The starting design is an 82-residue helical minibinder that rests its third and fourth helices against a bacteriocin immunity protein from Lactobacillaceae.

Target sequence: MTDTMDQLEKAKSLIKDLYNSANDNRLKKPLLKAYKRLEEGADVSDLTARAASAMNYLRITYKLTFTPQQEKSWRELRDMGSAAIMYHDPKNNLLDLSEM

Starting binder sequence: SKSAEEIIKELIRVYKELPVSEALEKFKKLAKEIGKLDPEVKKFVKFFIPLLNKTKEEEDIKYQMLQLIYFAKRFFGFPDDQ

Predicted complex (target, then binder):
């Protein structure tokens, strides 16, 4: 339980950092949704993997460049994620957090 | 020429079976090939390749390779369990 609380606070902090540093609303929207779902009790390892995947997809699709600090925060968020979600089963295509 | 299914199977084989140093150029070539099958895929691949080229760490490279595979499977309708 303590370990779970530490991971929750870390995930929320990383998402907040990415949200505040984002210069495009298309990145901000899924980050805000991810933060709210964490507050609602979503699984941290599942949600962090999905949020990182969504951000990666969006930066490729819209040719958005992450700063070095954004890359660091994004990688930390990704690495918190479940390995199954991180290296993603195609049946669970959650590039958009609406499916959670 | 090759079908989407054949190219996706090759992308997966390259990802799973080759070390990154051998896989990278073959994977990018296959990515360009699958991009020729549809303009939306070509658009994704066109931005994907520069991102992959900037990616230095092996773990990060493999993450990006898998993201292309998932995108292609979803786009062309080839579920993973088959």
């Amino acid at each position: 339980m303590t370990d779970t609380m530490d991971q929750l606070e870390k995930a929320k902090s990383l998402i907040k950092d990415l949200y505040n540093s984002a210069n495009d609303n298309r990145l901000k929207k899924p980050l805000l949704k991810a933060y709210k779902r964490l507050e609602e009790g979503a699984d941290v390892s599942d949600l962090t993997a999905r949020a990182a995947s969504a951000m990666n997809y969006l930066r490729i699709t819209y040719k958005l460049t992450f700063t070095p600090q954004q890359e660091k925060s994004w990688r930390e968020l990704r690495d918190m994620g479940s390995a199954a979600i991180m290296y993603h089963d195609p049946k669970n295509n959650l590039l958009d957090l609406s499916e959670m | 020429s090759k079908s989407a299914e054949e190219i996706i199977k090759e992308l997966i084989r390259v990802y799973k079976e080759l070390p990154v140093s051998e896989a990278l150029e073959k994977f990018k070539k296959l990515a360009k090939e699958i991009g020729k099958l549809d303009p939306e895929v070509k658009k994704f691949v066109k931005f994907f390749i520069p991102l992959l080229n900037k990616t230095k760490e092996e773990e990060d490279i493999k993450y990006q390779m898998l993201q292309l595979i998932y995108f292609a499977k979803r786009f062309f309708g080839f579920p993973d369990d088959q």

Binder helix 3 gathers Phe44, Phe47, Phe48 and Leu51 around target Ile60. Helix 4 presents a mix of charged, polar and aromatic side chains to a surface that includes target Asn56, Arg78 and Tyr87. All structures and effects here are computed rather than measured, with each effect drawn from a comparison of predicted interfaces.

## Mutant 1

What does Phe47Trp + Gln67Ser + Tyr70Met do to the starting design?

Prediction: The modelled interaction gets far weaker, and no reliable pose remains. Originally, binder Phe47 lies against target Ile60 and Lys63, while binder Gln67 and Tyr70 hydrogen-bond to target Ser53 and the Tyr87 backbone, respectively. All three sites change together, so no single change can be blamed.

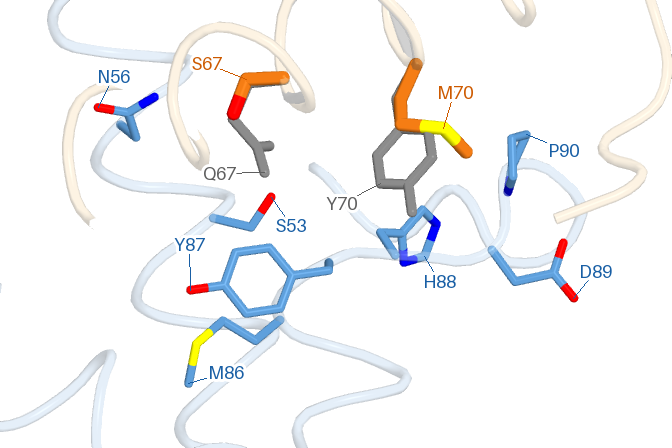
Tyr70Met and Gln67Ser laid onto the earlier pose near target Ser53 and Tyr87, with old side chains gray, new ones orange and target residues blue. Each close-up shows one of several predicted models, with close polar atoms joined by dashes; only those that persist from model to model count as bonds in the text.

## Mutant 2

How does Tyr63Trp + Arg74Lys + Asp80His compare with the start?

Prediction: It underperforms badly in silico and cannot be placed with confidence. In the start, binder Tyr63 nestles among target Asn56, Trp74, Arg78, Met86 and Tyr87, binder Arg74 hydrogen-bonds to target Asn93, and binder Asp80 touches target Pro90. Tryptophan may be too bulky for the tyrosine's site, though its effect is not isolated.

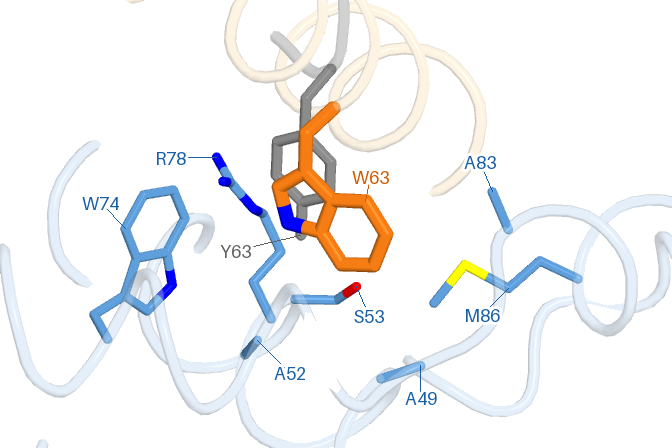
Tyr63Trp beside target Trp74, Arg78 and Met86.

## Mutant 3

What follows from Glu59Lys + Tyr70Ser + Lys73Arg?

Prediction: Predicted affinity rises, and this becomes the best design so far. Binder Glu59 sits near the like charge of target Asp79, whereas Lys59 forms a salt bridge with it, despite approaching positive target Arg78. Binder Ser70 gives up the tyrosine's hydrogen bond, and Arg73 only grazes the target. Elsewhere, binder Tyr15 gains a hydrogen bond to the target Tyr87 backbone and binder Arg74 pairs with target Asp96. Turning repulsion into attraction plausibly helps, but the three changes share the credit and all carry forward.

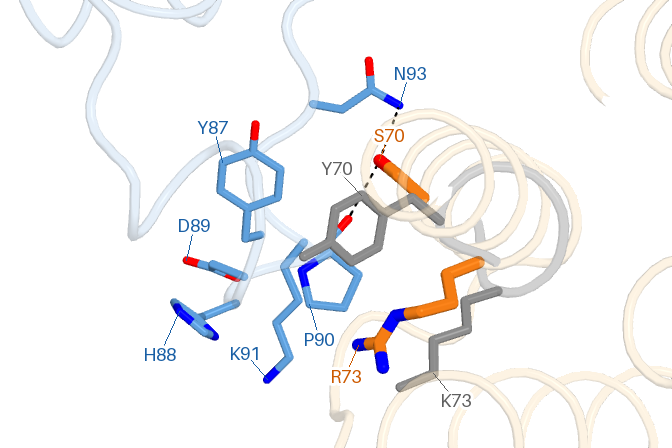
Tyr70Ser and Lys73Arg near target Tyr87, Pro90 and Lys91.

## Mutant 4

Does adding Lys59Asp + Tyr63Phe + Asp80Glu help or hurt?

Prediction: The combination is predicted to impair binding. Binder Asp59 loses the salt bridge to target Asp79. Binder Phe63 keeps most of the ring's packing but lacks the hydroxyl that, in the best design so far, bonds to the target Ser53 backbone. Binder residue 80 stays marginal. Either lost bond could matter, and new hydrogen bonds from binder Gln67 apparently do not compensate.

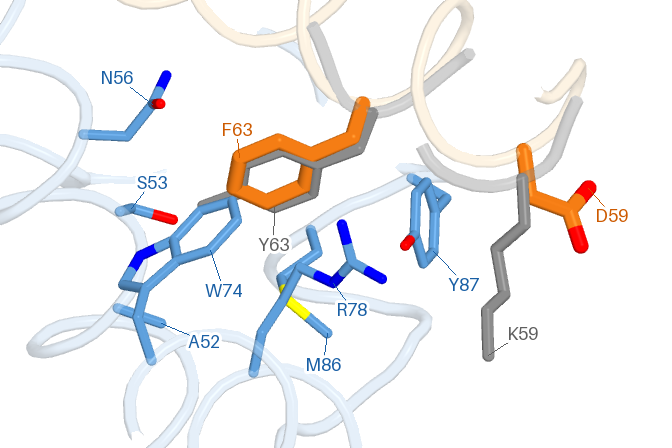
Tyr63Phe and Lys59Asp with target Ser53, Trp74, Arg78 and Tyr87.

## Mutant 5

What is the effect of Pro79Glu, in the binder's terminal loop?

Prediction: The change is predicted to be neutral and is not kept. Neither side chain makes a lasting contact with the target here, which probably explains why swapping a rigid ring for a charge matters so little.

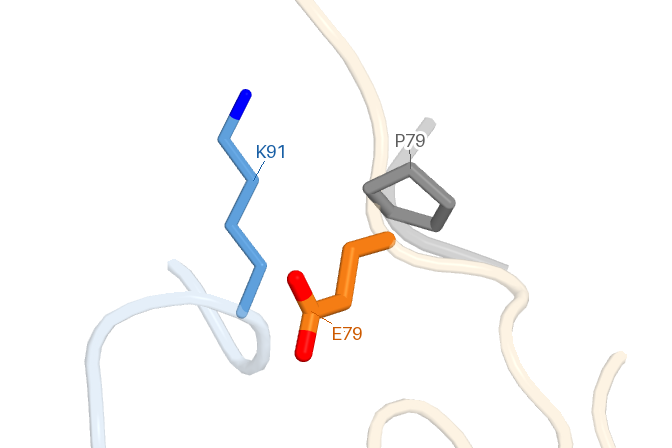
Pro79Glu with target Lys91.

## Mutant 6

How does the design respond to Asp60Tyr in helix 4?

Prediction: Predicted affinity falls sharply, leaving no trustworthy pose. Binder Asp60 forms salt bridges with target Arg75 and Arg78. Tyrosine removes the negative charge and adds a large ring, and either could disrupt this pairing.

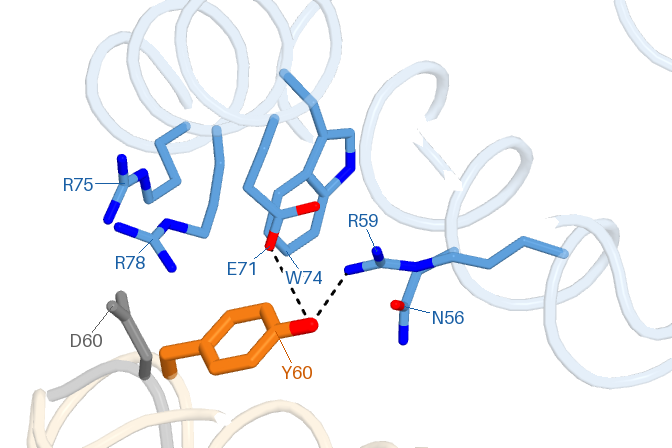
Asp60Tyr near target Arg59, Arg75 and Arg78.

## Mutant 7

Where does Phe47Trp + Arg73Ala + Arg74Asn rank?

Prediction: It greatly underperforms the best design so far in silico, and its placement is uncertain. Beforehand, binder Phe47 leans on target Arg59, Ile60 and Lys63, binder Arg74 pairs with target Asp96, and binder Arg73 makes little contact. Phe47Trp also appears in mutant 1, which casts suspicion on the larger ring without proving it responsible.

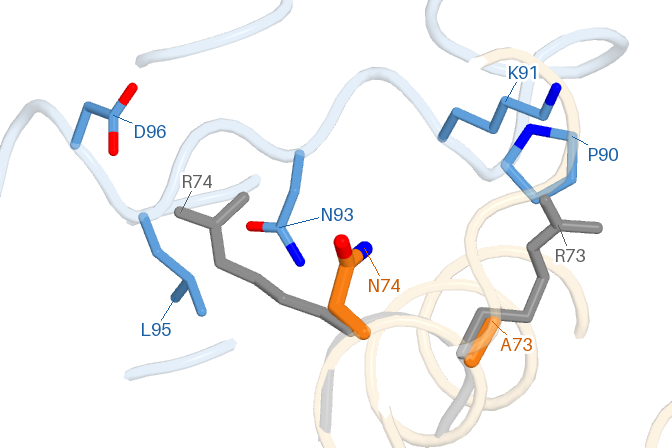
Arg74Asn and Arg73Ala laid onto the earlier pose near target Pro90, Lys91 and Asp96.

## Mutant 8

What happens with Gln64Met in helix 4?

Prediction: The modelled interaction gets weaker. Binder Gln64 hydrogen-bonds to target Asn56, while methionine merely brushes target Asn56 and Ile60. The two side chains are similar in length, so the amide seems to be what counts.

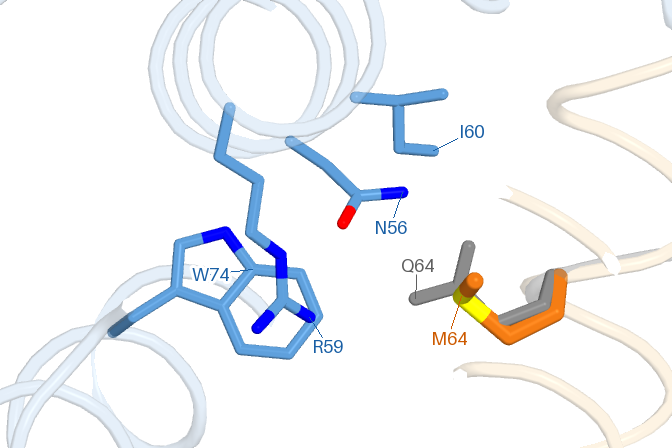
Gln64Met beside target Asn56 and Ile60.

## Mutant 9

How does Tyr63Asn fare?

Prediction: It is predicted to be strongly deleterious, with no dependable pose. Binder Tyr63 both fills the space beside target Trp74, Arg78 and Met86 and bonds to the target Ser53 backbone. Asparagine is polar but probably too short to take over either job.

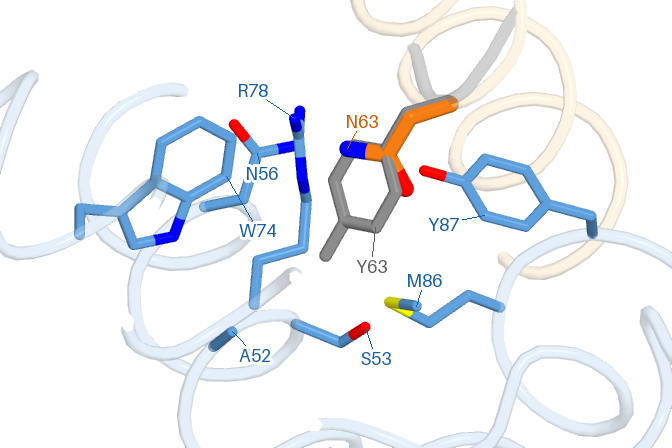
Tyr63Asn laid onto the earlier pose among target Ser53, Trp74, Arg78 and Met86.

## Mutant 10

What does the small side chain of Asp60Ala do?

Prediction: It is predicted to impair binding severely, and the binder finds no convincing position. Alanine cannot form the salt bridges to target Arg75 and Arg78. Since small and large replacements both fare poorly, loss of the charge is the likeliest common cause.

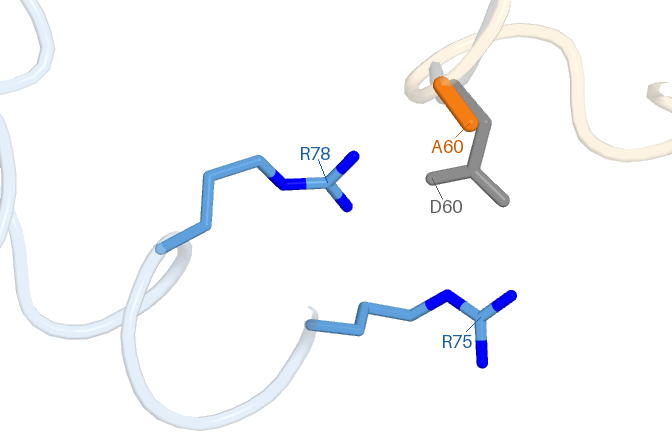
Asp60Ala laid onto the earlier pose beside target Arg75 and Arg78.

## Mutant 11

What comes of Phe48Lys in helix 3?

Prediction: A large fall in predicted affinity follows, and the pose becomes unreliable. Binder Phe48 presses against target Ile60. Lysine would put a charge beside that nonpolar side chain, where giving up contact with water is probably costly.

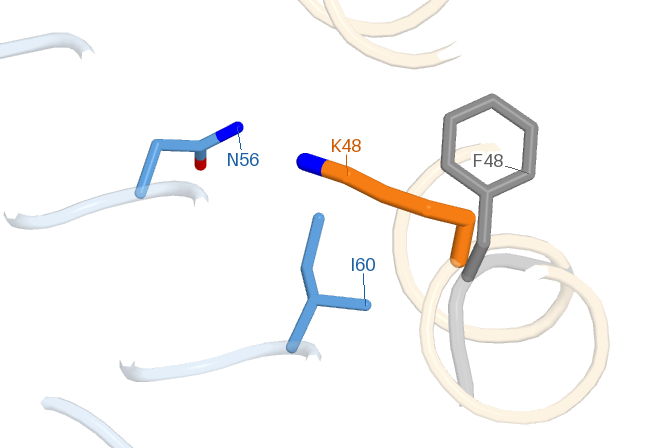
Phe48Lys laid onto the earlier pose near target Asn56 and Ile60.

## Mutant 12

And what of Phe47Asn, one position earlier?

Prediction: The modelled interaction gets much stronger, making this the best design so far. Binder Phe47 offers only packing, against target Arg59, Ile60 and Lys63. Asparagine still contacts the latter two and adds hydrogen bonds to the backbone of target Ile60 and Thr61. Backbone groups near a helix end often lack partners, so a short amide may suit this spot better than a ring.

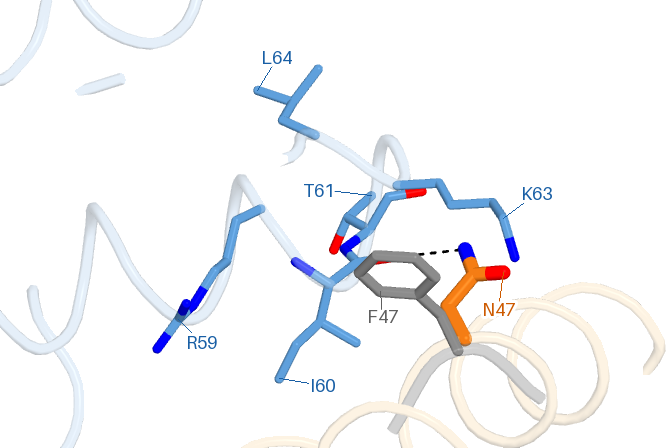
Phe47Asn with target Ile60, Thr61 and Lys63.

## Mutant 13

With binder Asn47 carried forward, how does Phe44Ser perform?

Prediction: It underperforms by a wide margin in silico. Binder Phe44, in helix 3, covers target Tyr57 and Ile60, whereas serine hardly reaches target Ile60 and Thr61. Binder Gln67 gains a hydrogen bond to target Asn56, but the lost hydrophobic packing appears to outweigh it.

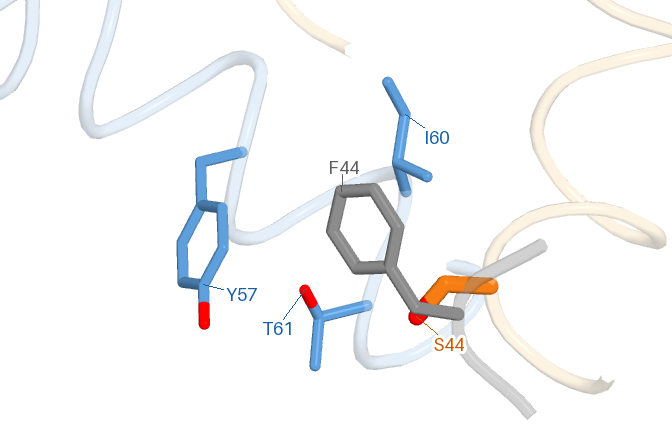
Phe44Ser near target Tyr57, Ile60 and Thr61.

## Mutant 14

What does Ile69Leu do in helix 4?

Prediction: Predicted affinity holds about level, and isoleucine stays. Binder Ile69 touches target Pro90, while leucine has no consistent partner, suggesting that this contact contributes little.

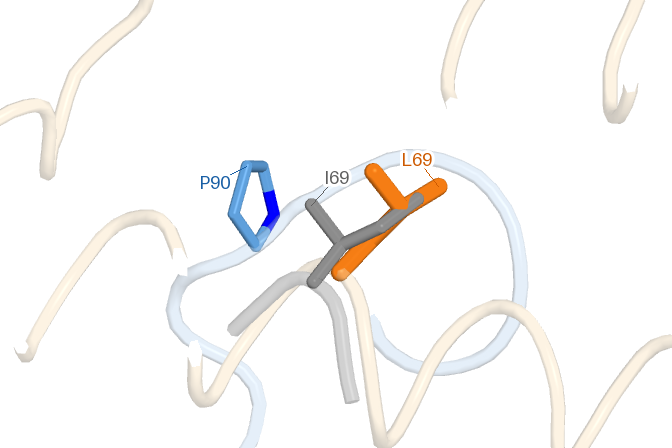
Ile69Leu beside target Pro90.

## Mutant 15

How does a new charge, through Leu66Arg, affect helix 4's interface?

Prediction: The modelled interaction is essentially unchanged, so leucine remains. Binder Leu66 lies against target Tyr87, Pro90 and Asn93. Arginine keeps the first contact and hydrogen-bonds to the target Asp89 backbone, perhaps an even trade.

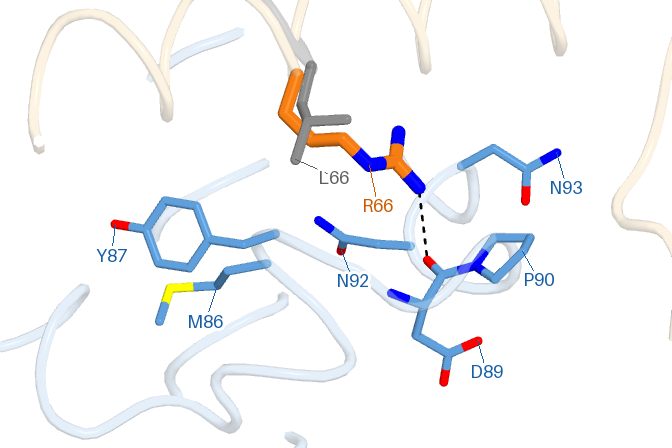
Leu66Arg near target Tyr87, Asp89 and Pro90.

## Mutant 16

What results from Asp81Leu, in the binder's terminal loop?

Prediction: It is predicted to improve binding and is kept. Binder Asp81 only skims target Lys91, and leucine has no stable target contact. Elsewhere, binder Gln67 trades packing against target Ser53 for a hydrogen bond to target Asn56. The changed residue's own contacts do not explain the gain.

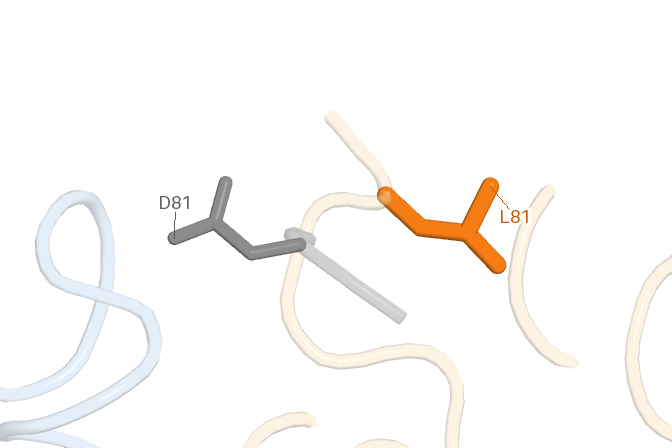
Asp81Leu, with the old binder laid onto the new pose and no target residue close enough to draw.

## Mutant 17

What happens when Arg74Gly removes a side chain from helix 4?

Prediction: The effect is predicted to be neutral, and the change is not adopted. In the best design so far, binder Arg74 forms a salt bridge with target Glu99, while glycine scarcely meets target Pro90 and Leu94. The arginine's partner shifts between designs, which may indicate a loose pairing of little value.

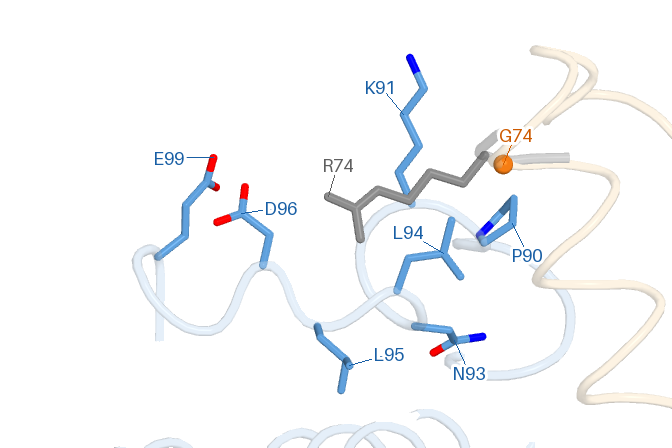
Arg74Gly near target Pro90, Leu94 and Glu99.

## What the target wants

The best design overall is mutant 16, which carries Phe47Asn + Glu59Lys + Tyr70Ser + Lys73Arg + Asp81Leu. It far outperforms the start in silico, and its interface is predicted with confidence.

Final binder sequence: SKSAEEIIKELIRVYKELPVSEALEKFKKLAKEIGKLDPEVKKFVKNFIPLLNKTKEEKDIKYQMLQLISFARRFFGFPDLQ

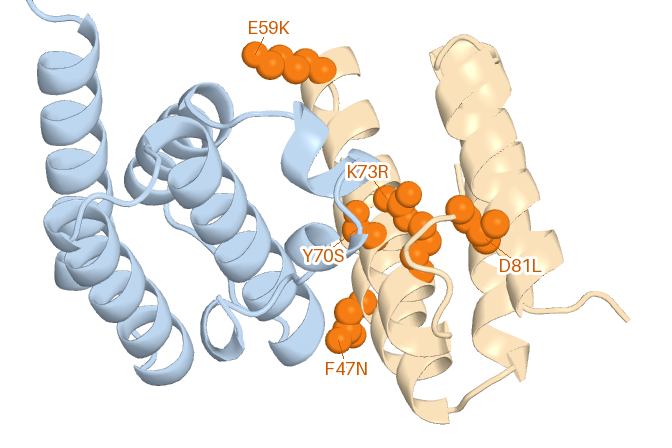
The whole final complex, with the target pale blue, the binder pale orange and side chains that differ from the start as orange spheres.

On binder helix 3, the predictions favor large hydrophobic side chains, Phe44 and Phe48, over the patch formed by target Tyr57 and Ile60. Next to them, they prefer a short amide at binder position 47, able to bond to the backbone of target Ile60 and Thr61.

On helix 4, they favor a negative charge at binder position 60 facing target Arg75 and Arg78, a tyrosine at 63 that combines packing with a hydrogen bond, and a glutamine at 64 for target Asn56. Lysine at binder position 59 complements target Asp79, although it is only tested alongside other changes. Binder positions 66, 69, 74 and 79 tolerate the single changes tried, and leucine at 81 is favored for unclear reasons.

The predictions argue against removing the charge at binder position 60, putting a small polar residue at 44 or 63, placing a charge at 48, or losing the amide at 64. Tryptophan at 47 or 63 also calls for caution, since every combination containing it is predicted to bind far more weakly.